Q: What chemical problem does this site pose?

A: The target, a clostridial 2-dehydro-3-deoxyphosphogluconate aldolase/4-hydroxy-2-oxoglutarate aldolase, presents loops that mix hydrophobic side chains, exposed backbone and charges. A binder must cover the greasy parts while satisfying the polar ones. All structures and outcomes here are computed, not measured, so real binding may differ.

Q: These are the sequences, the second a 68-residue helical minibinder.

Target: MIKMKVLNALKSCKIVAVVRGETKEVGIEISESCIKGNVKAIEVAYTNKFANDIIEELSEKYAKDDEVVIGAGTVLDSETARMAILRGAKYIVSPSFSEETAKLCNRYNIPYIPGVMTITEIVTAYESGVDIVKVFPGSAFGQGYIKSIKGPLPYANIMVTGGVNLDNIDSWANTDVDLVGIGGELNKLGELGKFDEIEAICNQYVDKFNKARSI

Starting binder: SEAEKANLEWDLEELKILYADLKAKLERMEREGNDDEAKRDNLLFTRRMTVFFEKQTAEMLAKVRAAQ

Modelled complex:
Amino acid sequence: MIKMKVLNALKSCKIVAVVRGETKEVGIEISESCIKGNVKAIEVAYTNKFANDIIEELSEKYAKDDEVVIGAGTVLDSETARMAILRGAKYIVSPSFSEETAKLCNRYNIPYIPGVMTITEIVTAYESGVDIVKVFPGSAFGQGYIKSIKGPLPYANIMVTGGVNLDNIDSWANTDVDLVGIGGELNKLGELGKFDEIEAICNQYVDKFNKARSI
Amino acid sequence: SEAEKANLEWDLEELKILYADLKAKLERMEREGNDDEAKRDNLLFTRRMTVFFEKQTAEMLAKVRAAQ
């Protein structure tokens, strides 16, 4: 899947599920349940030793489904980014911006989504070929921060994570945010083996987001 | 709620990772020196961000403890 297709799929998905998985099997089942629930952008976190195997299996399983996008999260350096790309990750998410990681992602034509806090960081990231930036935690900055960014930088594409839930997803959808990330409650349900509840909750997130956007 | 607690604990773990990453970056910048204006400005900015996320991590930890 080429970079432009990945970026379009991410923006069409609007919601990203962050997955850790305490085992490879749980990580796969969480991800499959999210996809069944119409959350089709998956970010497999490198906080877990199974990330390589989860990314590889999901990428193989969904290789022919252009609506499903498998990426890597918690990528702290270019070495980890290269490893994730080799396993089939189509996008790379990091908690902060790294020029080395940006260069590597550009080398392999892979979207890089770094964490940023300020207008200056966003500009620096875009000068390095970044297309989407991550704002975390959303709860600390608030929904109004999206306007504060998009006023001076109306072309900025923003993913917000941290503090997004079913009670407030509509208020995030009423901003100009491009993507939101969810994870904590989904991964807890996966720990408990409650995969049907993951599917149900993901459908609720999608329905609420789309209703608020009149889509 | 269980969902609320799970989300707070998740966000706390991500904050800890971000804070640790900023600390490591700051230490590298301090070792490399700050003898030009651009490097000095980047060092000061990174130091401010490290302090900000230290505070955010502490505040999130307090929220997690209150939810128990």
């Amino acid at each position: 899947m080429i970079k432009m297709k990945v970026l379009n799929a991410l923006k069409s998905c609007k919601i990203v599920a962050v997955v850790r998985g305490e085992t490879k099997e749980v990580g796969i089942e969480i991800s499959e349940s999210c996809i069944k629930g119409n959350v089709k952008a998956i970010e497999v976190a490198y906080t877990n030793k199974f990330a390589n195997d989860i990314i590889e299996e999901l990428s193989e399983k969904y290789a022919k489904d252009d609506e499903v996008v498998i990426g890597a999260g918690t990528v702290l350096d270019s070495e980890t980014a290269r490893m994730a790309i080799l396993r089939g990750a189509k996008y790379i998410v990091s908690p902060s911006f790294s020029e080395e990681t940006a260069k590597l992602c550009n080398r392999y034509n892979i979207p890089y989504i770094p964490g940023v806090m300020t207008i200056t960081e966003i500009v620096t990231a875009y000068e390095s070929g970044v297309d989407i930036v991550k704002v975390f935690p959303g709860s600390a900055f608030g929904q109004g921060y999206i306007k504060s960014i998009k006023g001076p930088l109306p072309y900025a594409n923003i993913m917000v994570t941290g503090g997004v839930n079913l009670d407030n997803i509509d208020s995030w959808a009423n901003t100009d945010v491009d993507l939101v990330g969810i994870g904590g409650e989904l991964n807890k349900l996966g720990e408990l083996g409650k995969f049907d509840e993951i599917e149900a909750i993901c459908n609720q997130y999608v329905d609420k987001f789309n209703k608020a956007r009149s889509i | 709620s269980e969902a609320e607690k799970a989300n707070l604990e998740w966000d706390l773990e991500e904050l800890k990772i971000l804070y640790a990453d900023l600390k490591a970056k700051l230490e590298r910048m301090e070792r490399e020196g700050n003898d030009d204006e651009a490097k000095r400005d980047n060092l000061l900015f990174t130091r401010r961000m490290t302090v900000f996320f230290e505070k955010q991590t502490a505040e999130m930890l307090a929220k997690v403890r209150a939810a128990q």

How do the trials work?

A: Each makes substitutions in the template, the best binder so far, and is compared with it.

Q: The first trial pairs E13D with T46Q. E13 grazes the target's R20, and T46 has no lasting contact. How would you characterise the outcome?

A: Improved binding is predicted, and this becomes the template. D13 forms a salt bridge with R20, while Q46 finds no steady partner. The shorter acid may position its charge better, though neither substitution is tested alone.

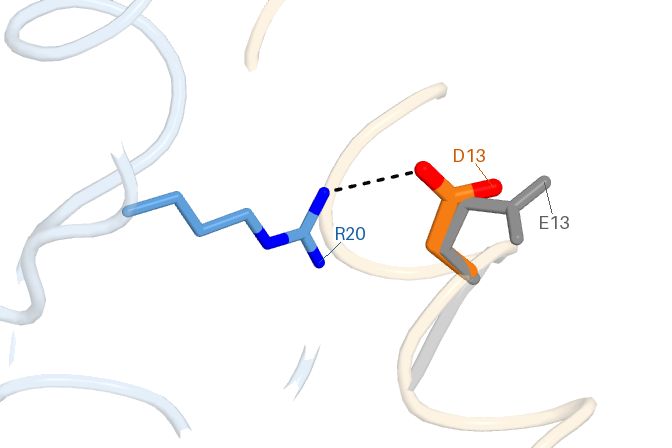
E13D beside the target's R20, with the old side chain gray, the new one orange and target residues blue. Throughout, dashed lines are the polar contacts of just the one model drawn; only those that persist from model to model count as bonds in the text.

Q: D11 meets the target's G162 and hydrogen-bonds to the G163 backbone; L15 rests against target F136 and P137. How do D11A and L15Y affect the favourability of binding?

A: It is essentially unaffected in the model, so the template stays. A11 loses its contacts, and Y15 keeps the leucine's partners. Gains elsewhere, including a salt bridge from binder R28 to target E100, may offset the losses.

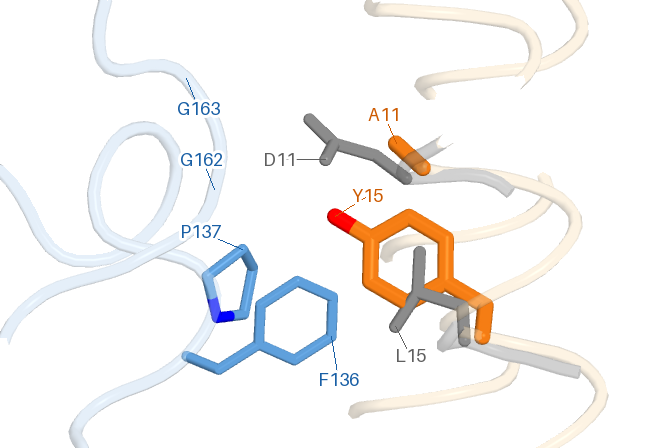
L15Y and D11A with target F136, P137, G162 and G163.

Q: Do D11S and I17L make a better binder? D11 holds that glycine loop, and I17 touches the target's T74 and L76.

A: No, a far worse one, by prediction. The model cannot place it reliably, so there are no contacts to explain why or to separate the substitutions.

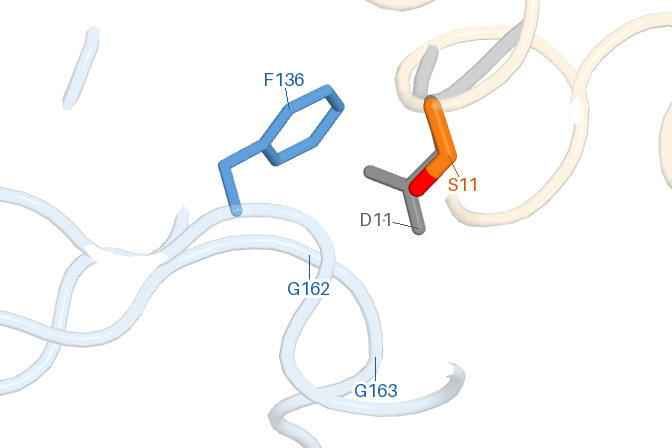
D11S with target F136, G162 and G163.

Q: What's the verdict on I17E alone, at that same T74 and L76 patch?

A: Unfavourable: much weaker predicted binding. E17 leaves the patch for the target's T47. A charge probably cannot replace isoleucine's nonpolar packing here.

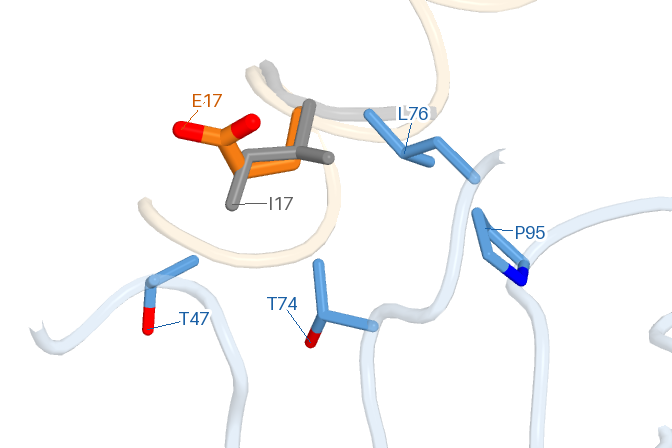
I17E with target T47, T74, L76 and P95.

Q: A24 has no stable contact with the target. What happens to binding with A24R?

A: It is expected to stay put, and the template stands. R24 only brushes the target's L76, apparently adding little.

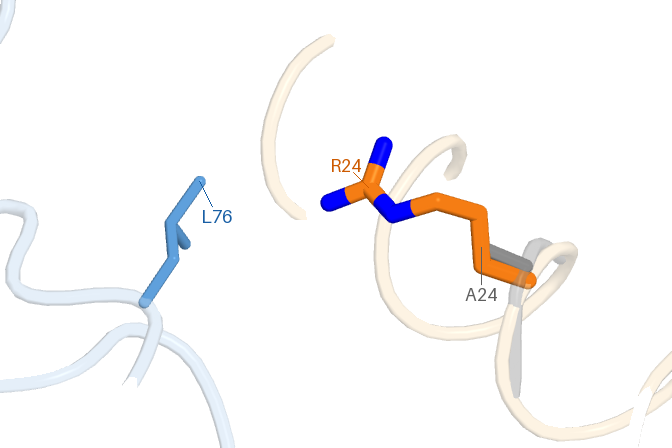
A24R with target L76.

Q: F45, on the second helix, lies against the target's T118 and E121. Is F45L a help, a hindrance or neither?

A: A predicted help, and it is carried forward. L45 touches target T118 and T120, while binder D11, F53 and Q56 gain contacts with target F136, F141 and A140, respectively. The smaller side chain may let the helices settle more snugly.

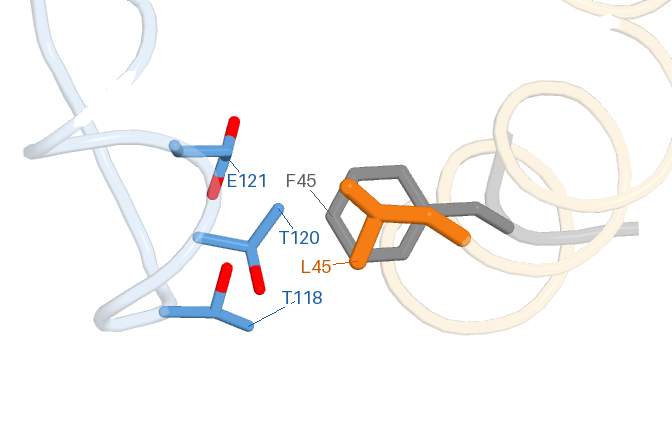
F45L with target T118, T120 and E121.

Q: D13 pairs with the target's R20, and L22 skims target S96. How would you characterise D13Y with L22T?

A: Impaired binding is predicted. Y13 lies against R20 and target T47 without the salt bridge, and T22 loses touch. The missing charge is a plausible cause, but L22T may contribute.

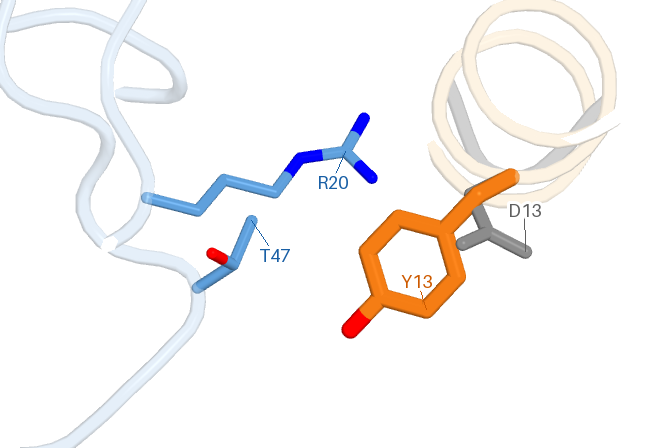
D13Y with target R20 and T47.

Q: K25 lightly touches the target's F97. How does K25M affect the favourability of binding?

A: It goes down in the model. M25 only grazes target S96 and F97, and binder D11 loses target F136. Lysine's polar tip may suit this loop better, though the contacts say little.

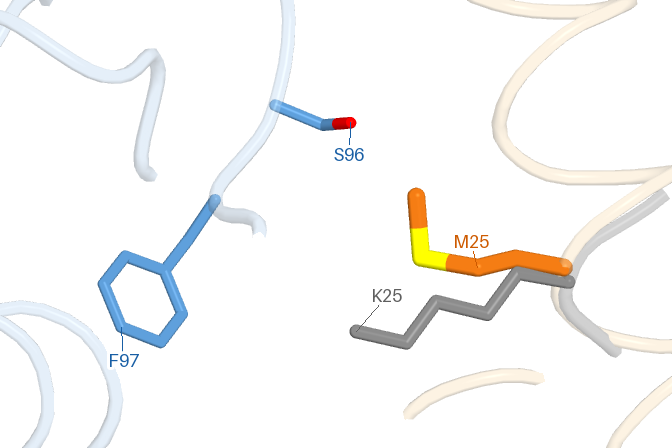
K25M with target S96 and F97.

Q: Do D13T and L15V make a better binder? D13 bridges to target R20, and L15 covers target F136 and P137.

A: No, a worse one is predicted. T13 touches R20 without pairing charges, and V15 reaches F136 but not P137. Either loss could matter, even though binder E14 picks up a salt bridge to R20.

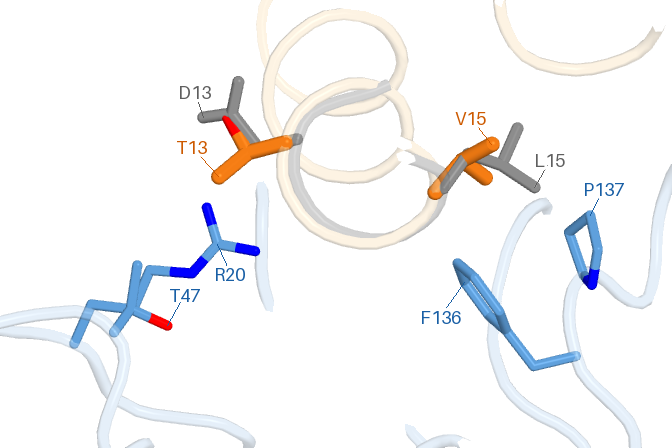
L15V and D13T with target R20, T47, F136 and P137.

Q: W10 nestles among the target's V18, R20, G183, G184 and N187; F53 meets target M117 and F141. What's the verdict on W10E with F53L?

A: Unfavourable: weaker modelled binding. E10 hydrogen-bonds to N187 and the G184 backbone and pairs with R20, while binder D13 loses that bridge. L53 keeps only M117. The new polar bonds apparently fail to repay the loss of both aromatic rings.

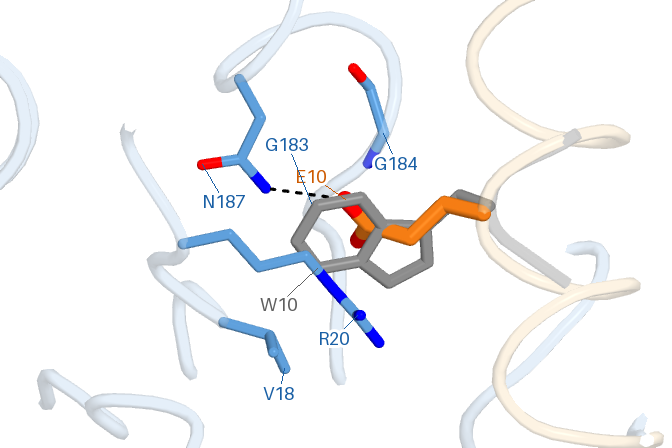
W10E with target V18, R20, G183, G184 and N187.

Q: N42 has no consistent target partner. What happens with N42Q?

A: Binding likely stays put in the prediction, and so does the template. Q42 finds no partner either.

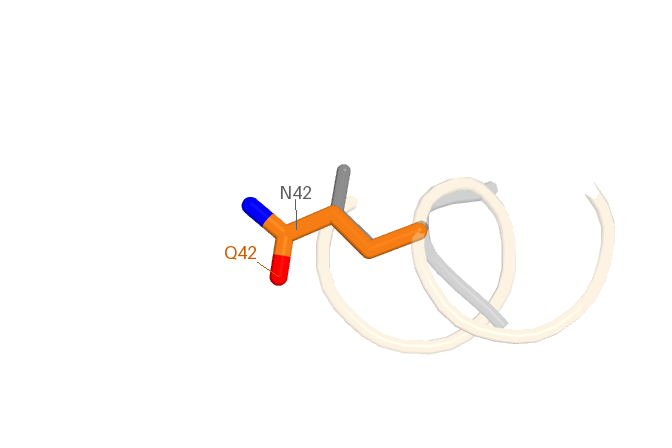
N42Q, with no target residue near enough to draw.

Q: Neither R48 nor E54 keeps in contact with the target. Are R48K and E54M a help, a hindrance or neither?

A: A predicted help, and the pair joins the template. Neither new residue engages the target, so any effect is presumably indirect. Binder E14 switches its salt bridge from target K134 to R20, binder L18 reaches target M117, and binder K25 hydrogen-bonds to target S96. Some other contacts lapse, and the cause remains unclear.

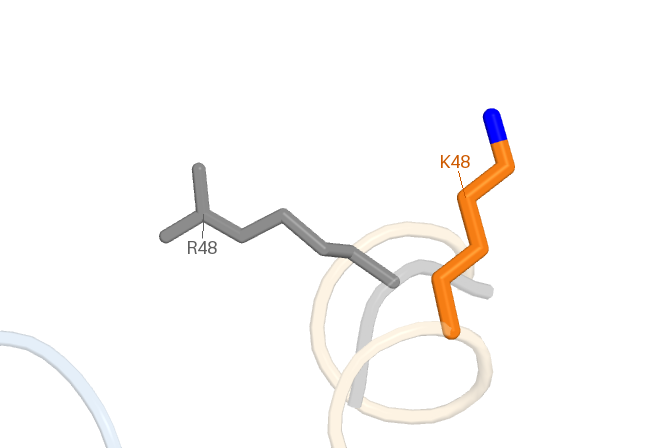
R48K, with the old binder laid onto the new pose and no target residue near enough to draw.

Q: E14 now pairs with target R20 and touches F136; F53 sits against target P137, A140 and F141. How would you characterise E14W with F53Y?

A: Severely impaired binding is predicted. W14 touches target T74 and F136 but forfeits the salt bridge, and binder N7 loses a hydrogen bond to target E185. Y53 keeps its neighbours and adds target M117. That casts suspicion on E14W without isolating it.

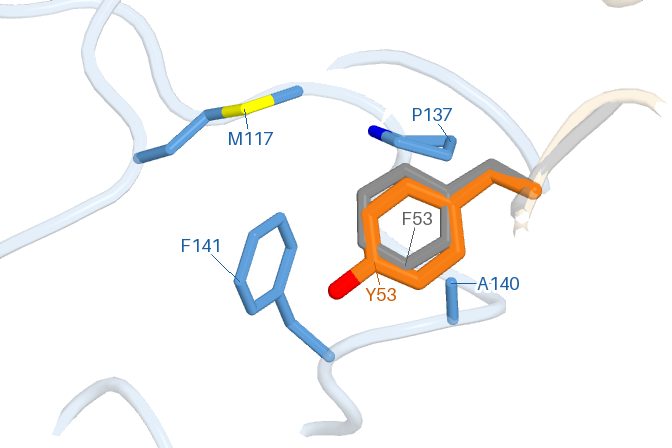
F53Y with target M117, P137, A140 and F141.

Q: L15 contacts the target's F136 and P137, and L18 its P95 and M117. How do L15Y and L18F affect the favourability of binding?

A: It drops sharply in the model, although both keep their partners and F18 adds target S96. Since L15Y was tolerated alongside D11A on an earlier template, crowding at position 18 or from the two rings together is a reasonable guess.

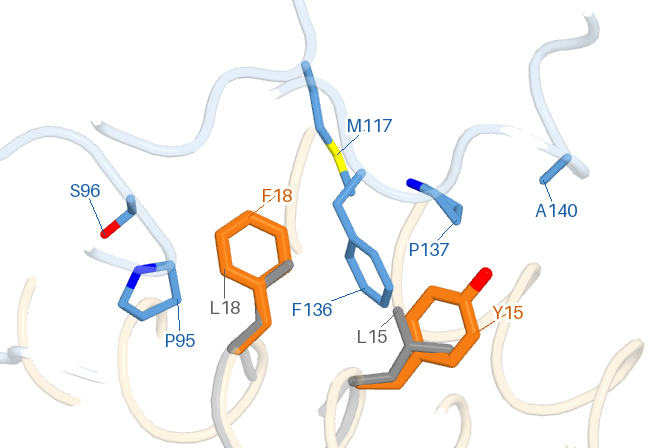
L18F and L15Y with target P95, S96, M117, F136, P137 and A140.

Q: R28 forms a salt bridge with the target's E100. Does R28Q make a better binder?

A: No, it is predicted to be no different, and the template is kept. Q28 loses the bridge, which suggests that this pairing contributes little, perhaps because water competes for it.

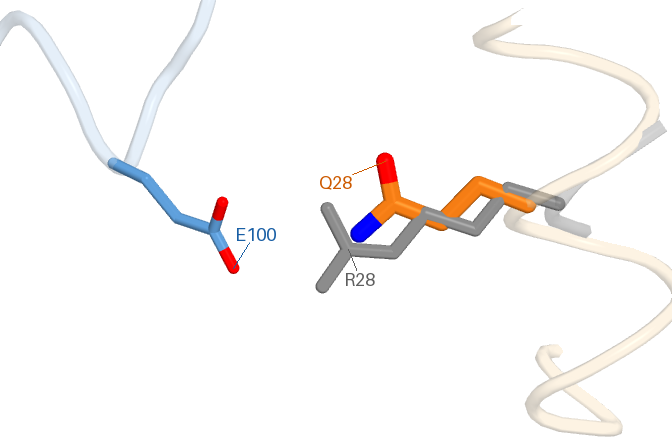
R28Q with target E100.

Q: N7 hydrogen-bonds to both the backbone and side chain of target E185. What's the verdict on N7Y?

A: Unfavourable: far weaker predicted binding, with no trustworthy placement of the binder. A bulky ring probably cannot fit where the small amide bonds.

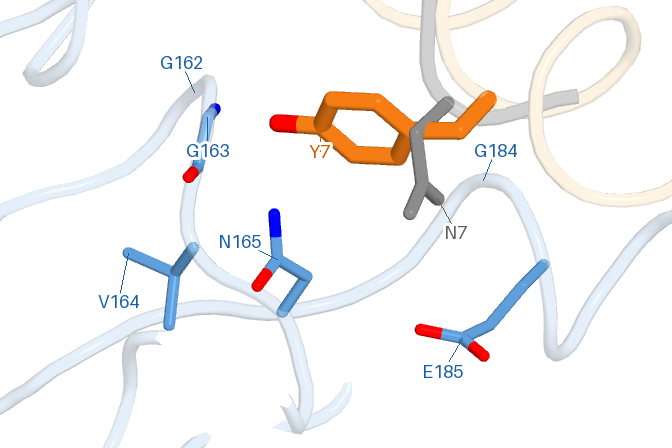
N7Y laid onto the earlier design's pose, with target G162, G163, V164, N165, G184 and E185.

Q: D11 engages the target's G162 and G163, and L18 its P95 and M117. What happens with D11H and L18H?

A: Predicted binding falls steeply. H11 touches target F136, P137 and G162 but lacks the G163 hydrogen bond. H18 keeps its partners, adds F136 and bonds to the P95 backbone, while binder I17 loses target T74. A polar ring may suit leucine's place poorly, though either substitution could be responsible.

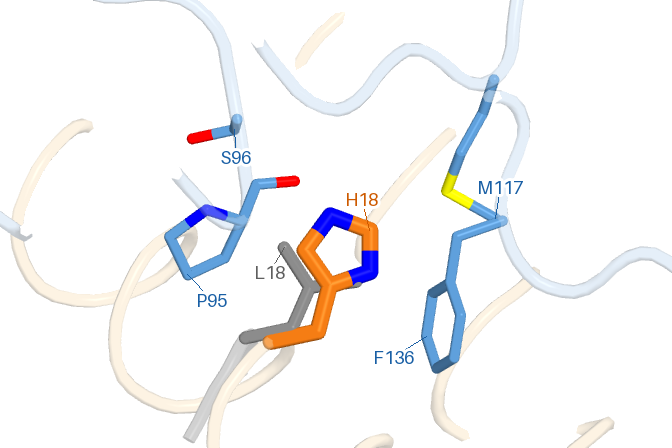
L18H with target P95, S96, M117 and F136.

Q: Which design is best overall?

A: The template carrying E13D, F45L, T46Q, R48K and E54M, predicted to bind far better than the start, with a confidently modelled interface.

Final binder: SEAEKANLEWDLDELKILYADLKAKLERMEREGNDDEAKRDNLLLQRKMTVFFMKQTAEMLAKVRAAQ

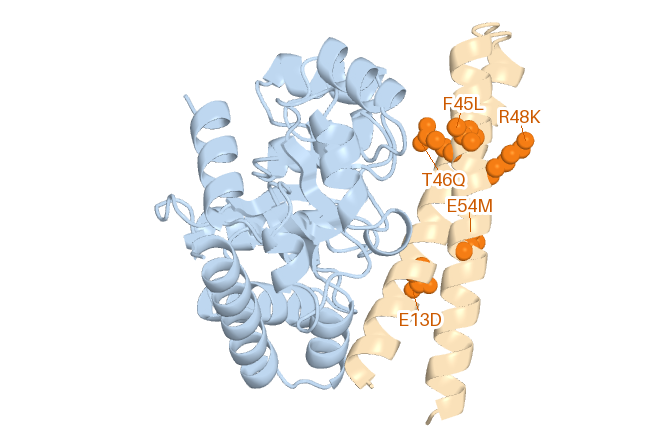
The final complex, with the target pale blue, the binder pale orange and side chains that differ from the start as orange spheres.

Q: What does this target want from a binder?

A: The predictions favour a first helix with a small amide at 7 for target E185 and isoleucine at 17 near target T74. Lysine beats methionine at 25, beside target S96 and F97. Paired substitutions, which are less conclusive, support tryptophan at 10, acids at 13 and 14 for target R20, and leucines at 15 and 18 against target F136, P137, P95 and M117. Binder D11 bonds to the glycine loop, but one variant manages without it.

On the second helix, M49 and F53 cover the target's hydrophobic patch around F141, and Q46 ends up hydrogen-bonded to target E121. Leucine is preferred to phenylalanine at 45, although it has no steady contact in the final model. Positions 24, 28 and 42 tolerate the substitutions tried.

The predictions argue against a charge at 17, a ring at 7 and, more tentatively, rings at 14 or 18 or giving up the acids that face target R20.